Engineer: The site on this target, a NOL1/NOP2/sun family protein from Eubacteriales, features a loop tryptophan, whose broad ring offers an antibody plenty of surface.

The target is: MALKKEEYPAVIDFQPEDERAVRYLKGETIAVSSEEEASLDSRFSWILVCTGGFPLGWAKRLKGSLKNKYYPGWRWQ

The starting antibody Fv is: VH: EVQLVESGGGLVQPGGSLRLSCAASGFTFSSYFMSWVRQAPGKGLEWVSLINKDGSNTYYADSVKGRFTISRDNSKNTLYLQMNSLRAEDTAVYYCARAQERHLMLYIDVWGQGTLVTVSS VL: DIQMTQSPSSLSASVGDRVTITCQASQDIPETVNWYQQKPGKAPKLLIYDVSKLHTGVPSRFSGSGSGTDFTFTISSLQPEDIATYYCQQSFGNTITFGQGTKVEIK

Predicted complex (target, then binder):
């Protein structure tokens, strides 16, 4: 997906087959690896959760996990 | 140049109905989310409704749910607001608004001049 | 609903003054707060989106900052044409919410 505007700095983008995307949409808090956590811009506590480049929703950064802040009513299609 | 021109405002009694229209020009209308925002006399801005690009999803403030219906006709570059069961507190200038979506969040980058709706006995 | 509380509700300042308006969200929200200017008798217009990004054509004397619940809008040197009411806005949580507005006047 080519974006015409500035991307949000702190994004986690799940591979399409990653089961965490479905679990996120079900409202679960998601575990992240040390590598994934280190790759997130440490200045940001709000993380945009994506799958295959498509935004799913928001999460709050915790140690080793992302607290689910999914709001399905804003799923823009 | 980008323009949004509202019409259809006027005086209506409580319990009545009114349909607002917004004519869009100068941009690809079907590529944008559209919104209605209202402003009661002497008061601040209040979001009313939002519609996605193809009209398949609509969203409403709680104060208007069940009474107002947003719609669009992309072949005519026109946004609509059907207002039913009008109340005195619906009295406001109604603005047509073009919305941009970024990061699942919205901002309004173009506003119309507004059309006045007065609900009074 | 997420409420946005602006302060002050009005202010009066001299040309050249630095003006600061704050907006407080009732809960922590992503850094996607926007700011609008509405001159008397006119429609609003966008000044700043995503906290700090200037909309096209907006003078550089306007700026924004903030995170969490606290967001700030600044006019670095007030000009006569800046007489207006200013509104913050957020869209997290299935609603679009505006602050109640801050009326800025020249004394």
């Amino acid at each position: 997906m080519a974006l015409k505007k500035e991307e949000y700095p702190a994004v986690i983008d799940f591979q399409p087959e990653d089961e965490r995307a479905v679990r996120y949409l079900k409202g679960e808090t998601i575990a992240v690896s040390s590598e994934e956590e280190a790759s997130l811009d440490s200045r940001f506590s709000w993380i945009l959760v994506c799958t295959g480049g498509f935004p799913l929703g928001w999460a709050k950064r915790l140690k080793g996990s992302l607290k689910n802040k999914y709001y399905p009513g804003w799923r823009w299609q | 140049e980008v323009q949004l021109v509202e019409s259809g405002g006027g005086l209506v009694q409580p319990g009545g109905s009114l349909r607002l229209s917004c004519a869009a020009s100068g941009f690809t209308f079907s590529s944008y989310f559209m919104s209605w925002v209202r402003q009661a006399p002497g008061k601040g801005l209040e979001w009313v409704s939002l519609i996605n690009k193809d009209g398949s999803n609509t969203y409403y403030a709680d104060s208007v749910k069940g009474r107002f219906t947003i719609s669009r006709d992309n072949s005519k570059n026109t946004l609509y607001l059907q207002m039913n069961s009008l109340r005195a507190e619906d009295t406001a200038v109604y603005y047509c608004a073009r919305a941009q979506e970024r990061h699942l969040m919205l901002y309004i980058d173009v506003w119309g001049q507004g059309t006045l709706v007065t609900v009074s006995s | 609903d997420i409420q946005m509380t602006q302060s002050p509700s009005s202010l009066s300042a001299s040309v050249g003054d630095r003006v600061t308006i704050t907006c407080q969200a009732s809960q922590d929200i992503p850094e996607t707060v926007n700011w609008y200017q509405q001159k008397p008798g006119k429609a609003p217009k966008l000044l700043i989106y995503d906290v700090s990004k200037l909309h096209t054509g907006v003078p550089s004397r306007f700026s924004g900052s903030g995170s969490g619940t606290d967001f700030t809008f600044t006019i670095s040197s007030l000009q006569p044409e800046d007489i207006a009411t200013y509104y913050c806005q957020q869209s997290f949580g299935n609603t679009i919410t505006f602050g109640q507005g801050t009326k800025v006047e020249i004394k």

Numbering runs sequentially along each chain. Antibody residues carry HC (heavy chain) or LC (light chain), and the rest are the target's. How do they meet?

Analyst: That tryptophan is W74, surrounded by HC L50, HC L106, LC N94 and LC I96. HC CDR3 lies across the strand from P55 to W58, and LC CDR1 meets W46. All structures and outcomes here are computed predictions, not laboratory measurements.

Engineer: What happens with Y to F at HC position 59 and N to S at LC position 94?

Analyst: Predicted affinity is essentially unchanged, so the parent sequence stays. HC 59 trades contact with G73 for W74. The shorter LC serine loses a hydrogen bond to the W74 backbone and only grazes the loop. The gain and loss may cancel.

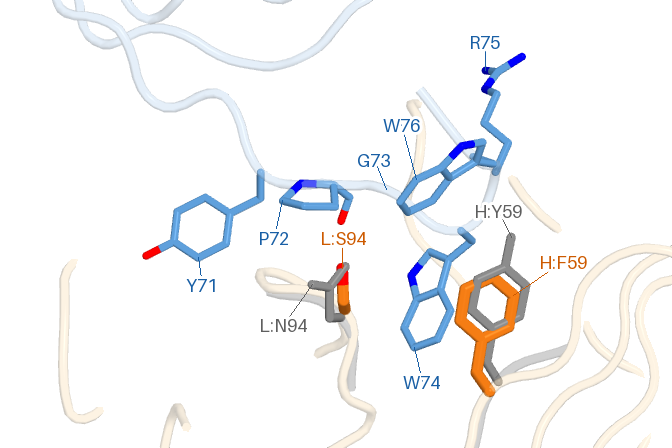
Y to F at HC position 59 and N to S at LC position 94 near target G73 and W74, with old side chains gray, new ones orange and target residues blue. Each close-up shows one of several predicted models, with close polar atoms joined by dashes; the text counts only contacts that most of the models share.

Engineer: And F to H at HC position 33, with H to F at HC position 103?

Analyst: The pair is computed to be favorable and becomes the parent sequence. HC 33 lets go of W76. HC F103 loses L48 but keeps the histidine's contacts with E7, Y8 and W58, including a backbone hydrogen bond to W58. A less polar ring may suit these aromatic neighbors, though neither mutation is isolated.

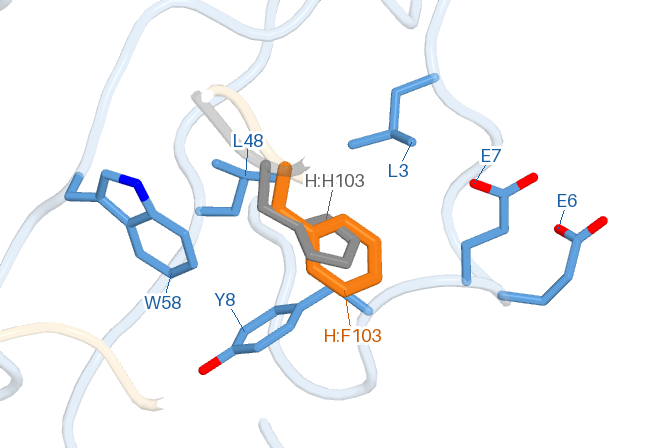
H to F at HC position 103, with target E7, Y8, L48 and W58.

Engineer: What about L to S at HC position 104 and S to D at LC position 91?

Analyst: Predicted affinity decreases sharply. Leucine rests against P55 and G57, whereas serine hardly reaches the target, and HC F103 loses its bond to W58. LC D91 gains a backbone hydrogen bond to W74, apparently too little compensation.

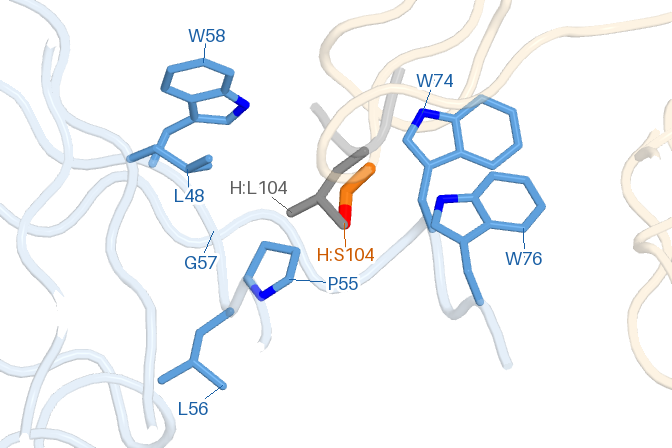
L to S at HC position 104, with target P55, G57 and W74.

Engineer: Suppose L to S at HC position 104 comes with G to L at LC position 93.

Analyst: That variant is less likely to bind, by the model. The serine leaves the strand and hydrogen-bonds to W74 and R75. LC L93 lies against Y71, which glycine only brushes, and bonds to it through the backbone. These additions seem not to replace the lost nonpolar packing.

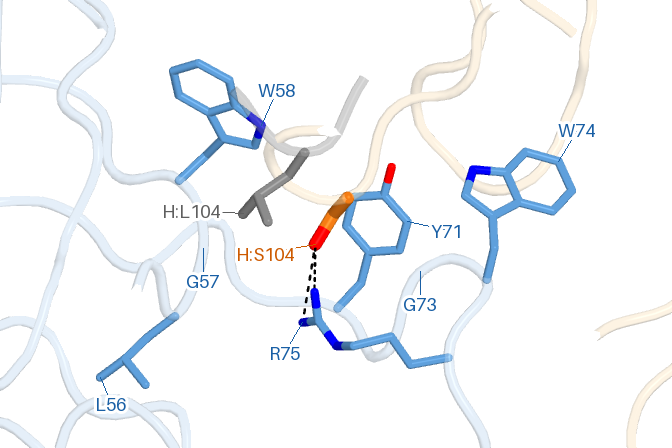
L to S at HC position 104, with target G57, W74 and R75.

Engineer: How about F to H at HC position 103 and F to I at LC position 92?

Analyst: This is computed to be strongly unfavorable. The histidine adds hydrogen bonds to the E6 and Y8 backbones, but LC 92 leaves W46 and W58 for Y71 and W74. Branched isoleucine may be a poor substitute for a flat ring against those two tryptophans, though either mutation could contribute.

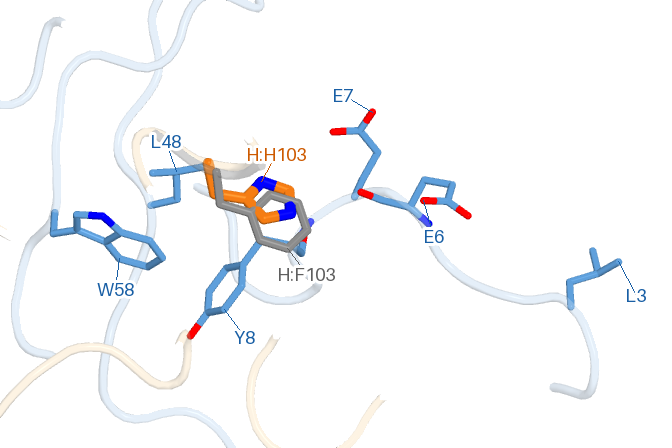
F to H at HC position 103, with target E6, Y8 and W58.

Engineer: What does L to S at HC position 104 do alone?

Analyst: Predicted affinity decreases steeply. Serine hydrogen-bonds to the L56 backbone but gives up P55 and G57, and HC F103 loses E7. Here the mutation is isolated, suggesting that this stretch of strand needs covering by a larger side chain.

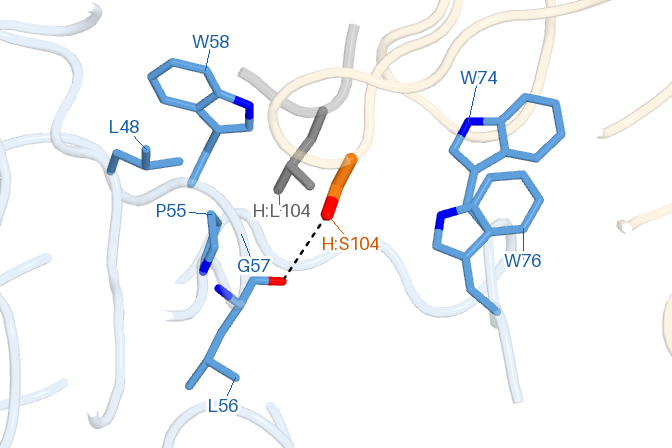
L to S at HC position 104, with target P55, L56 and G57.

Engineer: And S to G at LC position 91, with G to R at LC position 93?

Analyst: The combination is computed to be unfavorable. LC 91 has no stable contact either way. Arginine reaches Y71, but HC M105 loses W58 and LC N94 stops packing against G73. Moving a flexible glycine may disturb the loop's shape.

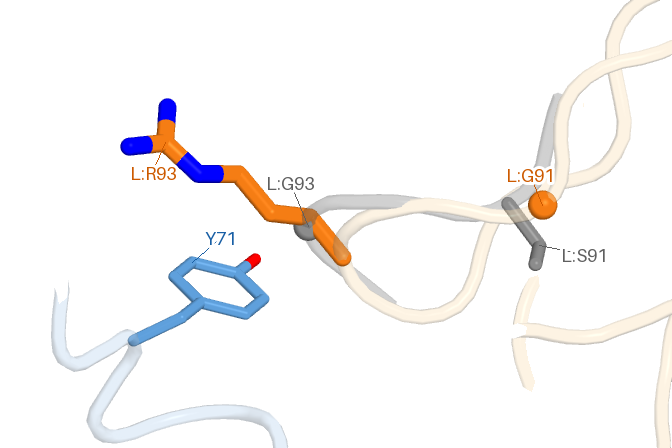
S to G at LC position 91 and G to R at LC position 93, with target Y71.

Engineer: What comes of F to T at HC position 103 and F to H at LC position 92?

Analyst: By the model, this variant is much less likely to bind. Threonine keeps Y8 and W58, exchanging E7 for L48, while histidine keeps both tryptophans and adds Y71. The contacts don't explain the drop, though replacing two hydrophobic rings with more polar groups might.

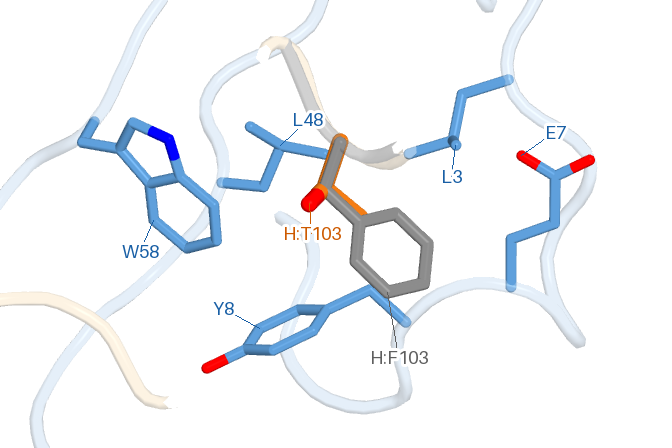
F to T at HC position 103, with target Y8, L48 and W58.

Engineer: What about E to P at LC position 31 and G to L at LC position 93?

Analyst: Predicted affinity increases, and this becomes the parent sequence. Proline settles against Y8 and W46, which glutamate only skims, and leucine covers Y71. Both bring nonpolar surface to aromatic rings, a plausible shared benefit, even though LC F92 loses W58.

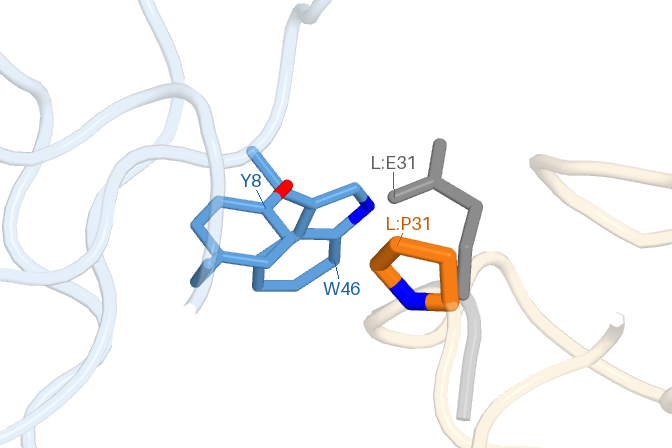
E to P at LC position 31, with target Y8 and W46.

Engineer: How does H to F at HC position 33 fare with L to S at HC position 104?

Analyst: It is computed to be unfavorable. Phenylalanine reaches W74, where histidine has no lasting contact. Serine makes a backbone hydrogen bond to W74 but abandons P55, L56 and G57, which is probably the cost, given its effect alone.

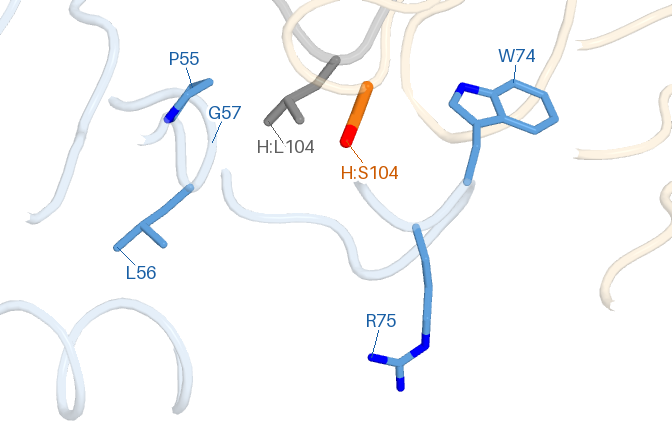
L to S at HC position 104, with target P55, L56, G57 and W74.

Engineer: And Y to L at HC position 59, with P to L at LC position 31?

Analyst: Predicted affinity decreases. HC 59 still meets W74, but LC 31 swaps W46 for F44. HC F103 also loses Y8, L48 and its bond to W58. Proline's compact, rigid ring may fit better here, but the two effects can't be separated.

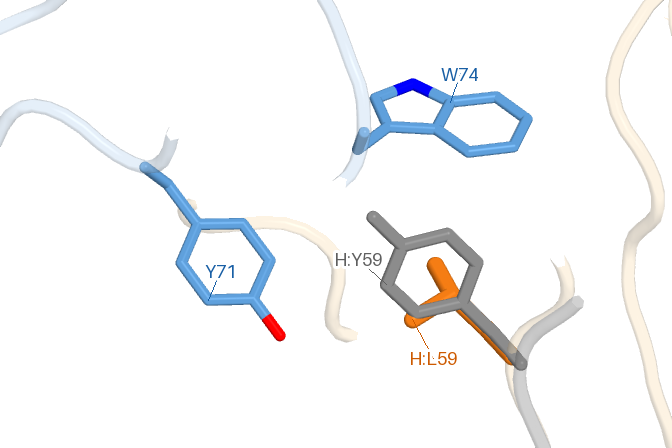
Y to L at HC position 59 near target Y71 and W74, with the old binder overlaid on the new pose.

Engineer: What about F to Y at HC position 103 and L to G at LC position 93?

Analyst: This is computed to be about neutral, and the parent sequence stands. Tyrosine loses L48 but adds hydrogen bonds to the E7 and Y8 backbones. Glycine gives up most contact with Y71, while LC F92 regains W58. These changes may offset one another.

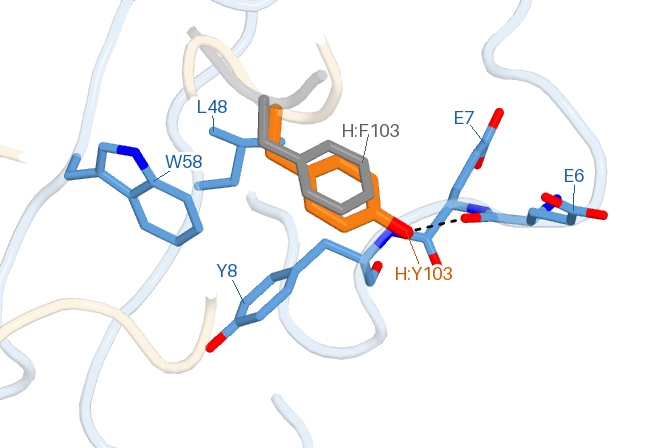
F to Y at HC position 103, with target E7, Y8 and W58.

Engineer: Suppose we take L to F at HC position 104 and F to K at LC position 92.

Analyst: That variant is far less likely to bind, by the model. HC F104 keeps leucine's strand contacts, but the lysine leaves W46 and scarcely touches Y71. HC L50 and HC Y59 also lose W74. A flexible, charged side chain replacing the LC ring is the likelier cause, though it isn't isolated.

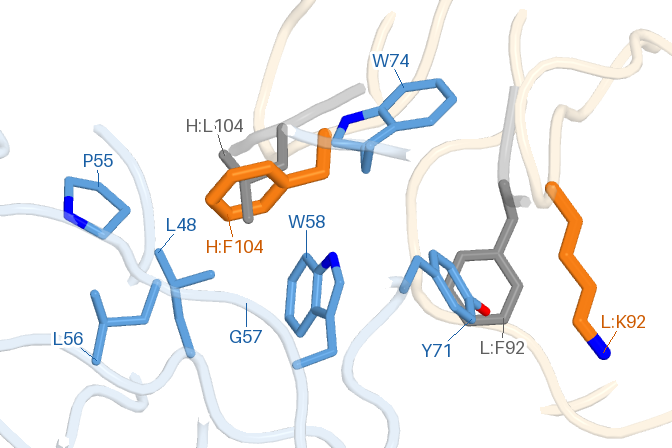
L to F at HC position 104 and F to K at LC position 92, with target P55, G57 and Y71.

Engineer: What about H to F at HC position 33, K to N at HC position 53 and S to D at LC position 91?

Analyst: Together they are computed to be favorable and form the new parent sequence. HC F33 gains W74, HC 53 stays clear of the target, and LC 91 loses its backbone bond to W74. The pose shifts: HC E101 meets W74, and HC F103 leaves E7, Y8 and its W58 bond for P55. The rearrangement may matter more than any single contact.

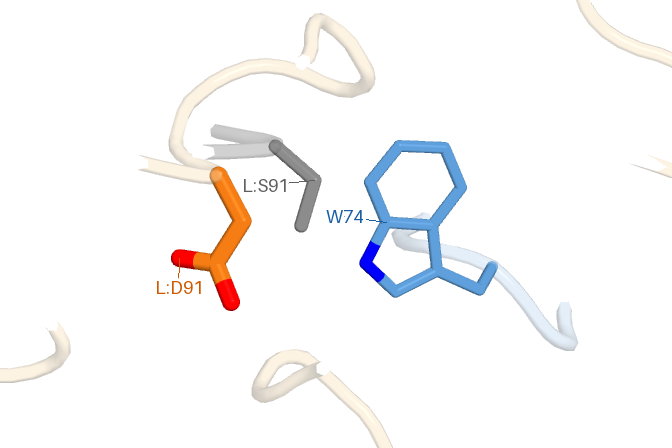
S to D at LC position 91, with target W74.

Engineer: And P to W at LC position 30, with T to W at LC position 95?

Analyst: Predicted affinity decreases greatly, and the model can't place the antibody reliably. In the parent sequence, LC P30 nestles against W46 and W58, and LC T95 just brushes W74. Two bulky rings may not fit, but that is a guess without a dependable pose.

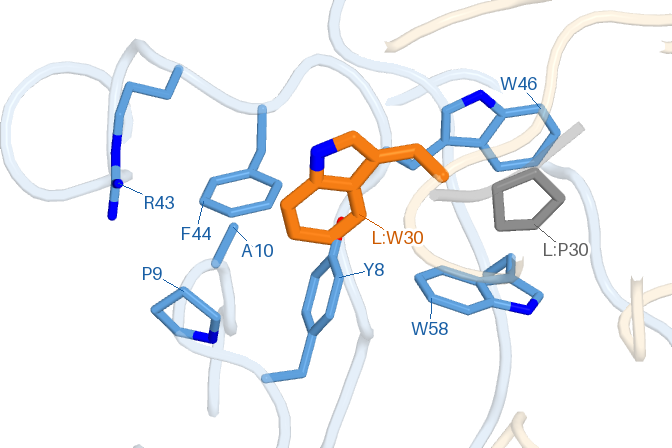
P to W at LC position 30 near target W46 and W58, with the variant overlaid on the earlier pose.

Engineer: What does L to Y at HC position 104 do?

Analyst: This variant is more likely to bind, by the model, and becomes the parent sequence. In the shifted pose, leucine touches G57, W58 and Y71. Tyrosine keeps those, adds L48, P55, L56, P72 and G73, and replaces a backbone bond to W74 with hydrogen bonds to the L56 and P72 backbones. This lone mutation apparently fills the space between strand and loop while satisfying its polar edges.

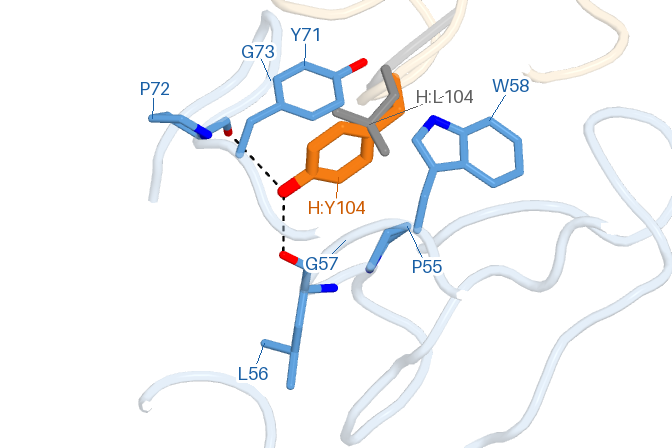
L to Y at HC position 104, with target L56, W58, Y71 and P72.

Engineer: And F to N at HC position 103, with Y to T at HC position 104?

Analyst: The pair is computed to be highly unfavorable. HC F103 lies against A2, L3, F54, P55 and R75, whereas asparagine makes only glancing contacts. Threonine replaces tyrosine's broad packing with a hydrogen bond to W58. Both seem too small and polar for these surfaces.

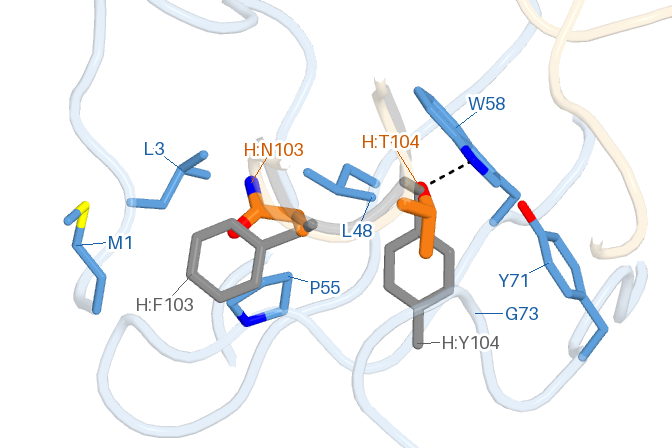
F to N at HC position 103 and Y to T at HC position 104, with target L3, P55, W58 and Y71.

Engineer: Which design is best overall?

Analyst: The parent sequence with HC Y104, whose predicted affinity is far above the start's and whose modelled interface is confident. It also carries HC N53, HC F103, LC P31, LC D91 and LC L93, with HC 33 back to phenylalanine.

Its sequence is: VH: EVQLVESGGGLVQPGGSLRLSCAASGFTFSSYFMSWVRQAPGKGLEWVSLINNDGSNTYYADSVKGRFTISRDNSKNTLYLQMNSLRAEDTAVYYCARAQERFYMLYIDVWGQGTLVTVSS VL: DIQMTQSPSSLSASVGDRVTITCQASQDIPPTVNWYQQKPGKAPKLLIYDVSKLHTGVPSRFSGSGSGTDFTFTISSLQPEDIATYYCQQDFLNTITFGQGTKVEIK

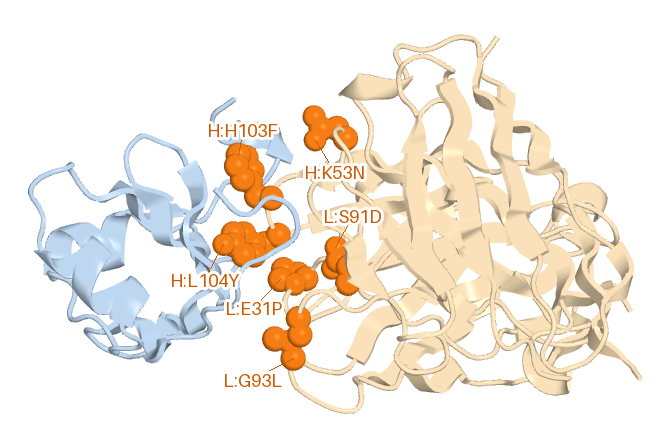
The final complex, with the target pale blue, the binder pale orange and side chains that differ from the start as orange spheres.

Engineer: So what does this target want from a binder?

Analyst: The predictions favor broad aromatic and nonpolar coverage. The clearest case is tyrosine at HC 104, bridging strand and loop, beside a ring at HC 103 against F54 and P55. W74 is enclosed by HC F33, HC L50, HC Y59, HC L106 and LC I96. On evidence from paired mutations, the predictions also favor prolines at LC 30 and 31 and phenylalanine at LC 92 around W46, with leucine at LC 93 on Y71. Salt bridges from HC E101 to R75 and LC D28 to K60 complete the site, though no variant probes them.

The model disfavors small polar residues at HC 104, even when they hydrogen-bond. It also disfavors every variant that removes the ring at HC 103, replaces LC F92, or puts tryptophans at LC 30 and 95 together.